Scientist: The target is shikimate kinase: MNIFIIGPGGVGKSTSGRILADILQYKFIDLDKEFCKEIGDITAYIPAQGYKNYCEENSKLFYRLLEENTEDTIFVLSSGFLVHENLDKLTTKHKRTIKKGLSILLLPSESKGKSTEIVVERQLSRGFGLNEERERQKFRKRFDIYKKFGNIKIFSTDMPENIAKEMEEKVAKFHKKT

The starting minibinder is: SPEEAAAEEAEAIGRELDRLALAAKKTGVVSESEYQELWAQGRAAVRGEGVALAREQVESLQKKVTPEELQRVLSQY

The two are predicted to dock like this:
Amino acid sequence: MNIFIIGPGGVGKSTSGRILADILQYKFIDLDKEFCKEIGDITAYIPAQGYKNYCEENSKLFYRLLEENTEDTIFVLSSGFLVHENLDKLTTKHKRTIKKGLSILLLPSESKGKSTEIVVERQLSRGFGLNEERERQKFRKRFDIYKKFGNIKIFSTDMPENIAKEMEEKVAKFHKKT
Amino acid sequence: SPEEAAAEEAEAIGRELDRLALAAKKTGVVSESEYQELWAQGRAAVRGEGVALAREQVESLQKKVTPEELQRVLSQY
């Protein structure tokens, strides 16, 4: 069975996902890292090639990696993977695909306001010249969509080790129900 | 391990070269063909190929592209 970790950037998906993979003895794939290795740095790629092209290339890479890793693999997915605007055919395909495995949603809080503050603050600390209000509005739209997804939903700002332990416990509980 | 540290450094250099190459193109420092060559060098560096050349290119472009120009170009999407 494959596990898909979803949610916004800056919430510890990759760090907690790596620890979970070690606990479960699963393979670990970070889709953003694989994109940067095989295609180009995402921060440069999007301004260079456009967001639509990024989404299409990211999706092609994902399906290649999924075909190569059919079981016992944790995929940490891109922040936009399920929430791309105006790409409904693509996001519908992605949603169907992750339903074949176990999805874990990671957000900082159940509160949109608190989650927005945490995520936007982290994004602004990374760069000069980001527009705070634009980043807030972008995240607020995505939060409402994110919250609809995940067989398992985790709302936490805890240390990655504690998040991974919660993931493990909830994965074990999910298997007992099914 | 020294091998893991070297691989991480090579990845970081290749990604930084991607960023600087784009900024250099957008600010007129390099032509389109020069940009494409730099992008290919970044891909090679991430694989551990030509890392020393890629490092030299990063250092050279950092003299020609300010941190402010780099950040401005990267935040335009």

Colleague: The structures and binding changes all come from a computational model of the interface, not from measurement.

Scientist: Would mutating binder Glu16 to Leu and Gln36 to Glu help or hurt? Neither original residue has a steady target contact.

Colleague: It is predicted to help, so this variant becomes the incumbent. Neither new residue makes steady contact, and binder Arg43 loses a hydrogen bond to the target's Lys37 backbone, so the contacts don't explain the gain.

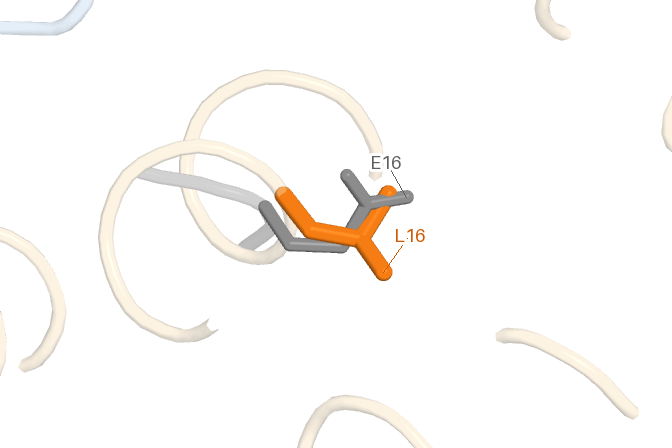
Glu16 to Leu, with the old side chain gray and the new orange; target residues, blue elsewhere, are too distant to be drawn. These views use one predicted model apiece and draw its polar contacts as dashes; the text follows the consensus of the predictions, so the two can differ.

Scientist: Binder Thr27, in helix 1, also lacks steady contact. Does a Thr27 to Leu variant hold on as well?

Colleague: No, it is predicted to hold on less well, and the incumbent stays. Leucine doesn't engage the target either, leaving the cause unclear.

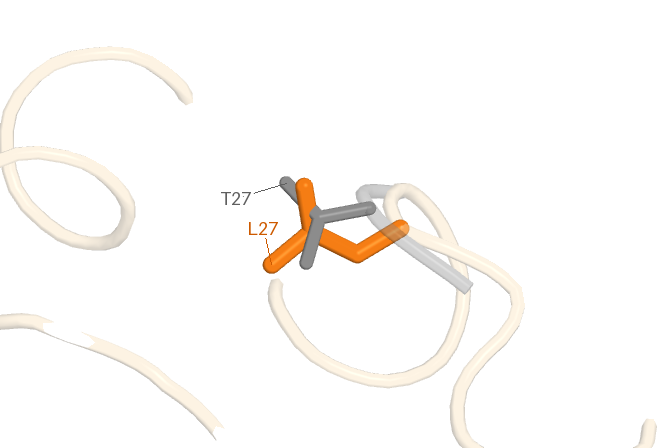
Thr27 to Leu, with no target residue near enough to show.

Scientist: In helix 2, binder Val46 rests against target Lys37. Would Val46 to Tyr bind any differently?

Colleague: Yes, far more weakly in the model. Tyrosine adds target Cys36, and binder Arg19 gains a hydrogen bond to target Thr43. But binder Arg15 loses Cys36 and its salt bridge to target Asp41, while binder Gln71 leaves target Gly129. The ring may crowd Arg15 out.

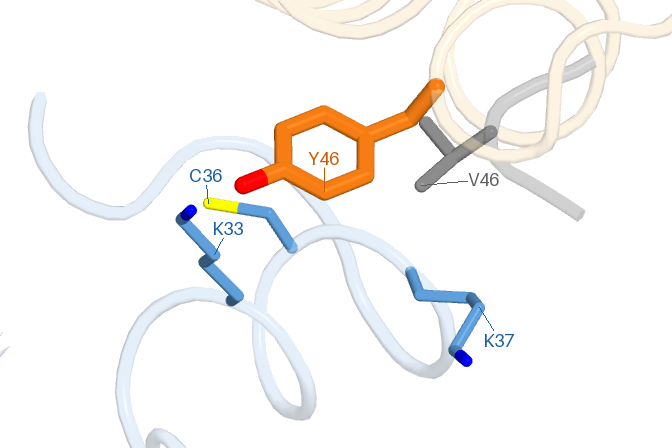
Val46 to Tyr beside target Lys33, Cys36 and Lys37.

Scientist: Binder Arg43 hydrogen-bonds to the target's Cys36 backbone and touches its Ile39 and Gly40. Would Arg43 to Lys help or hurt?

Colleague: It is predicted to hurt badly. The variant cannot be placed reliably on the target. Lysine keeps the charge, so arginine's reach and broad hydrogen-bonding head probably matter.

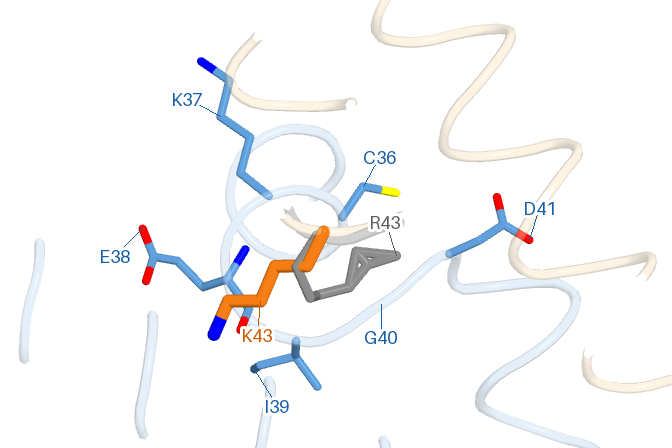
Arg43 to Lys, overlaid on the incumbent's pose, with target Cys36 through Asp41.

Scientist: Binder Asp18, in helix 1, lies against target Asp41 and hydrogen-bonds to its backbone. Does Asp18 to Ser hold on as well?

Colleague: Yes, and far better by prediction, making this the incumbent. Serine only grazes target Asp41 and Ala44, while binder Arg19 gains a hydrogen bond to target Thr43. Binder Arg43 trades its bond to target Cys36 and contact with Gly40 for contacts with Lys37 and Glu38. Removing a negative charge beside Asp41 plausibly relieves repulsion.

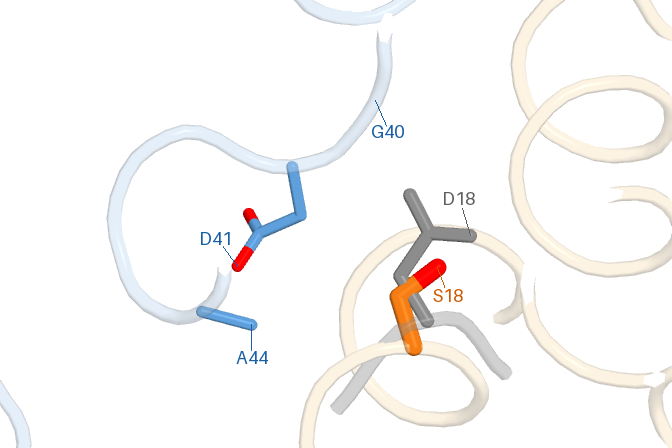
Asp18 to Ser near target Gly40, Asp41 and Ala44.

Scientist: In the same helix, Glu11 brushes target Lys33, and Leu22 sits against target Ala44, Pro47 and Ala48. Would Glu11 to Leu with Leu22 to Met change binding?

Colleague: Yes, predicted binding is much weaker. Leu11 has no steady contact, while Met22 keeps leucine's partners. Binder Lys26 gains a hydrogen bond to the target's Pro47 backbone, but Arg43 loses one to target Ile39, Arg15 leaves target Cys36, and Leu74 leaves target Ala44. Either mutation could be unsettling the interface.

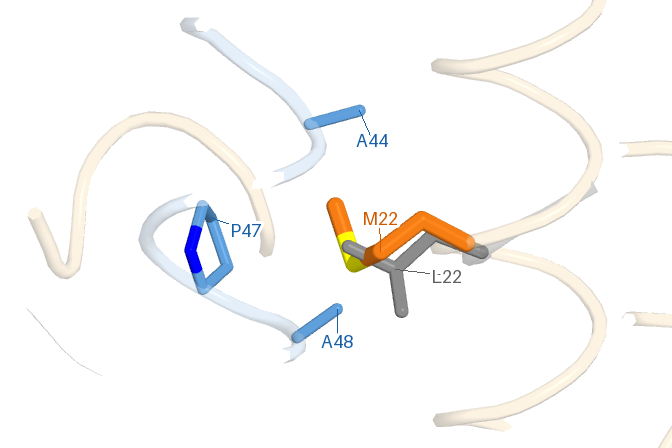
Leu22 to Met with target Ala44, Pro47 and Ala48.

Scientist: Binder Trp39, in helix 2, hydrogen-bonds to the target's Ile39 backbone and covers its Gly40, Ala44 and Tyr45. Would Trp39 to Leu help or hurt?

Colleague: Hurt, severely, according to the model. No dependable binding arrangement emerges. Leucine lacks both the broad ring and its hydrogen-bond donor, and either may be needed.

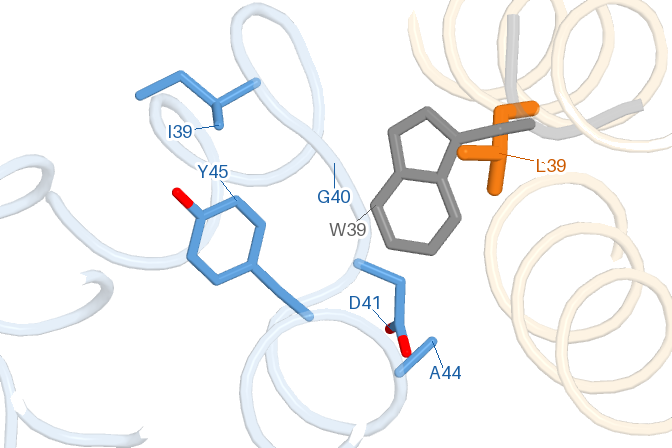
Trp39 to Leu among target Ile39, Gly40, Ala44 and Tyr45.

Scientist: Binder Leu22 meets the target's alanine and proline patch, and Lys26 just reaches target Pro47. Does Leu22 to Glu with Lys26 to Tyr hold on as well?

Colleague: No, its predicted hold is far weaker, and its position is uncertain. A charge against that nonpolar patch is probably costly, though the tyrosine may contribute.

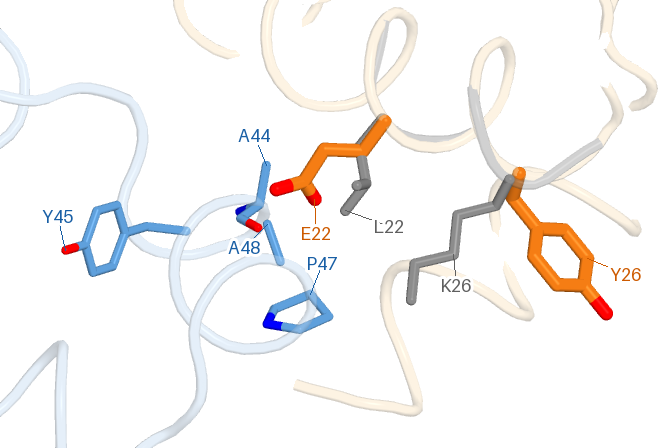
Leu22 to Glu and Lys26 to Tyr, overlaid on the incumbent's pose, with target Ala44, Pro47 and Ala48.

Scientist: Binder Arg15 and Arg19 both form salt bridges with target Asp41. Arg15 also touches target Cys36, and Arg19 target Thr43 and Phe128. Would Arg15 to Thr with Arg19 to Trp bind differently?

Colleague: Yes, it is expected to bind far more weakly. The model cannot settle on a placement. Losing the positive charges around Asp41 is a likely cause, though tryptophan's bulk could matter too.

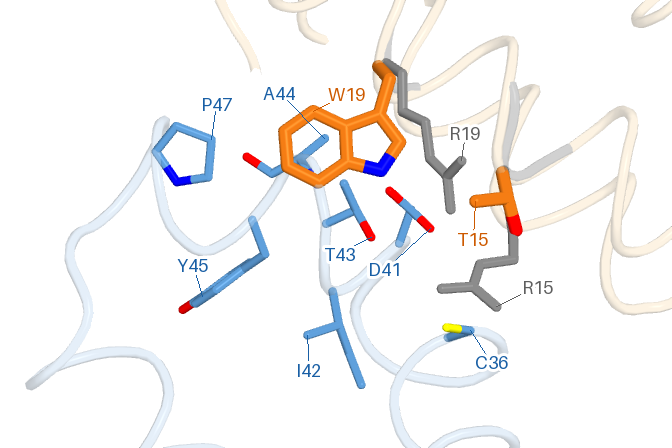
Arg15 to Thr and Arg19 to Trp, overlaid on the incumbent's pose, with target Cys36, Asp41 and Thr43.

Scientist: Would Arg19 to Met alone help or hurt? That replaces a salt bridge partner for target Asp41 and a hydrogen-bond donor to Thr43.

Colleague: It hurts predicted binding greatly, again leaving no trustworthy pose. Methionine is long but neutral, suggesting that arginine's polar interactions are important.

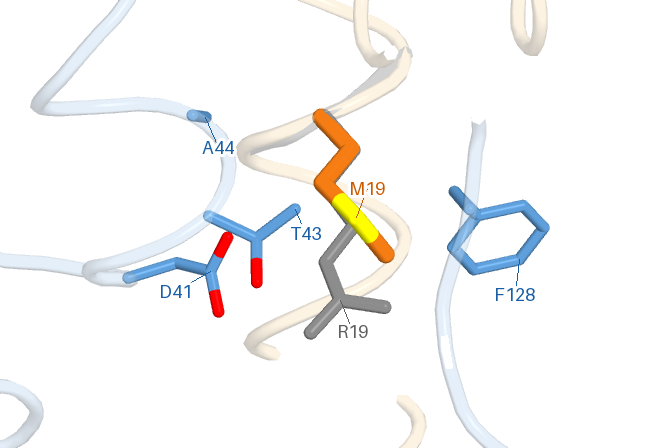
Arg19 to Met, overlaid on the incumbent's pose, with target Asp41, Thr43 and Phe128.

Scientist: And binder Arg15, against target Cys36 and Asp41? Does Arg15 to Val hold on as well?

Colleague: No, far less well in the model. Valine touches Asp41 but loses the salt bridge and Cys36. Binder Arg43 also loses its contact with target Lys37 and bond to Ile39. Both reach and charge seem to count.

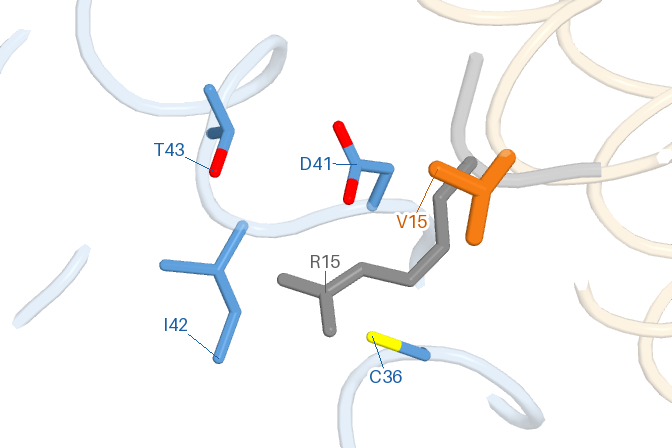
Arg15 to Val near target Cys36, Asp41, Ile42 and Thr43.

Scientist: The binder's terminal Tyr77 touches target Ile46 and Pro47, and its backbone hydrogen-bonds to target Arg134. Would Tyr77 to Thr, with Leu22 to Phe at the nonpolar patch, change binding?

Colleague: No, predicted binding is essentially unchanged, so the incumbent stays. Phe22 keeps target Pro47 and Ala48 but loses Ala44, and Thr77 only skims Arg134. The lost contacts may be dispensable, unless the mutations offset each other.

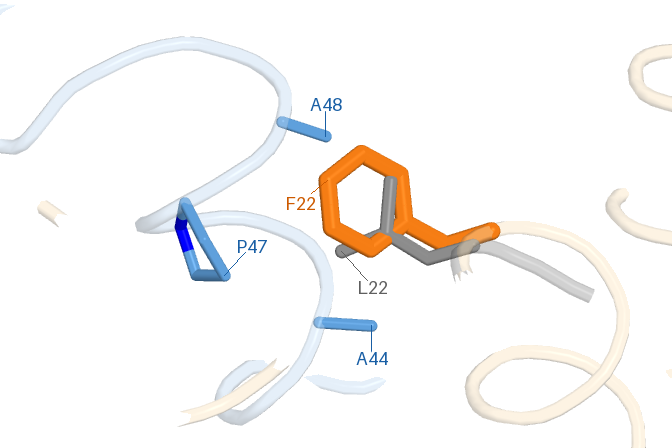
Leu22 to Phe with target Ala44, Pro47 and Ala48.

Scientist: Starting from those same tyrosine contacts, would Tyr77 to Leu alone help or hurt?

Colleague: Neither, really, by prediction, and it isn't kept. Leucine retains target Ile46 and Pro47 without the Arg134 bond, suggesting that the ring and that bond add little.

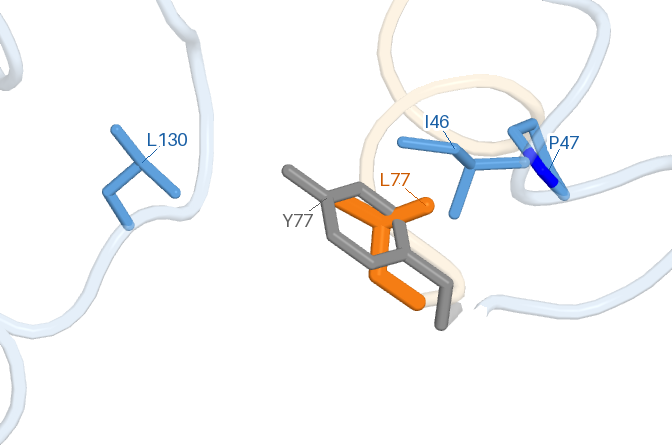
Tyr77 to Leu beside target Ile46, Pro47 and Leu130.

Scientist: Binder Arg47, in helix 2, leans on target Lys37 and hydrogen-bonds to its backbone. Does Arg47 to Gln hold on as well?

Colleague: No, its modelled hold is much weaker. Glutamine keeps both interactions, yet binder Arg43 loses its bond to target Ile39, and binder Leu74 and Ser75 leave target Phe128 and Gly129. The local contacts don't explain this; perhaps positive charge suits the backbone oxygens near the end of that target helix.

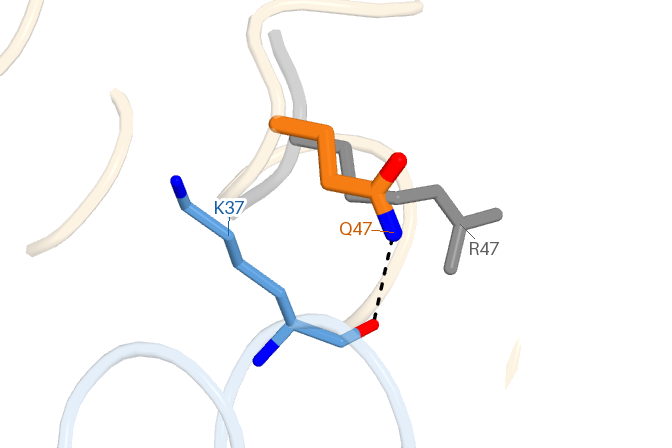
Arg47 to Gln beside target Lys37.

Scientist: Would Lys26 to Val with Arg47 to Ala bind differently? The lysine grazes target Pro47, and the arginine holds target Lys37.

Colleague: Yes, more weakly in the prediction. Neither replacement makes steady contact, and the Arg43 bond to target Ile39 and Ser75 contact with target Gly129 disappear again. That fits a role for Arg47, but doesn't explain why this pair costs less than glutamine alone.

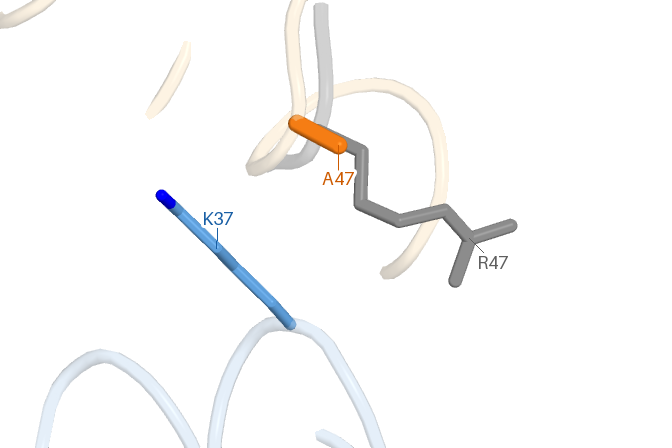
Arg47 to Ala beside target Lys37.

Scientist: Back at binder Arg15, which touches target Cys36 and pairs with Asp41, would Arg15 to Tyr help or hurt?

Colleague: It is predicted to hurt. Tyrosine touches both residues without the salt bridge, and binder Leu74 loses target Ala44. The loss is milder than with valine, suggesting that size replaces part of what arginine provides.

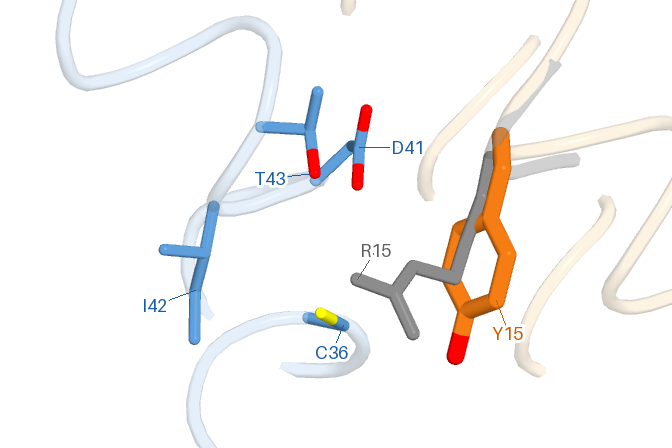
Arg15 to Tyr near target Cys36, Asp41, Ile42 and Thr43.

Scientist: Binder Leu22 covers target Ala44, Pro47 and Ala48, while Leu70, in helix 4, meets target Phe128. Does Leu22 to Ile with Leu70 to Phe hold on as well?

Colleague: No, computed binding is far weaker, with no reliable placement. Both replacements are nonpolar, so shape is the likely problem, though neither can be singled out.

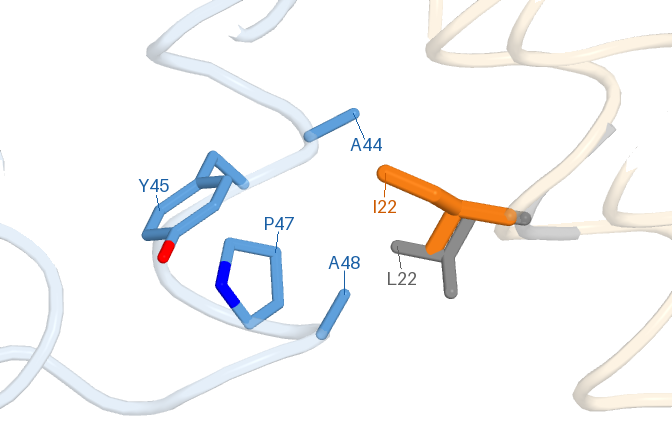
Leu22 to Ile, overlaid on the incumbent's pose, with target Ala44, Tyr45, Pro47 and Ala48.

Scientist: Which design is best overall?

Colleague: The incumbent carrying Glu16 to Leu, Asp18 to Ser and Gln36 to Glu. It is predicted to bind far better than the start, with a confidently modelled interface: SPEEAAAEEAEAIGRLLSRLALAAKKTGVVSESEYEELWAQGRAAVRGEGVALAREQVESLQKKVTPEELQRVLSQY

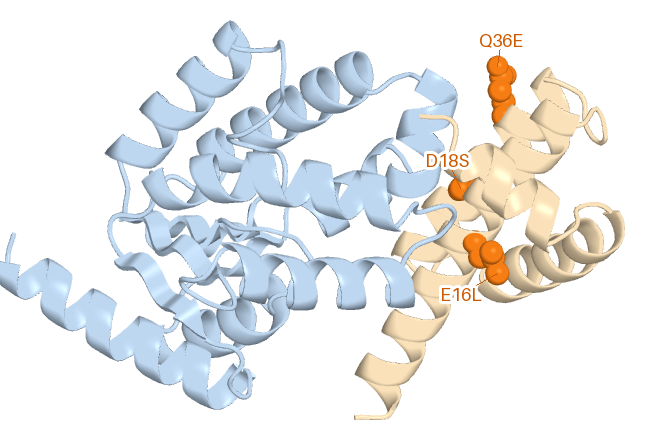
The final complex, with the target pale blue, the binder pale orange and side chains that differ from the start as orange spheres.

Scientist: What does this target want from a binder?

Colleague: The predictions favor arginines at binder positions 15 and 19 around target Asp41, with small, neutral serine at 18. In helix 2, they favor Trp39, Arg43 and Arg47 hydrogen-bonding to the target's backbone at Ile39 and Lys37, and compact valine at 46. Binder Leu22 covers the target's alanine and proline patch, and Leu70 and Leu74 meet target Phe128, though no variant isolates these leucines. Position 77 looks tolerant.

They argue against an acid at 18, a bulky ring at 46, shrinking Trp39, and probably a charge at 22. They also disfavor replacing those arginines, even with something as similar as lysine at 43.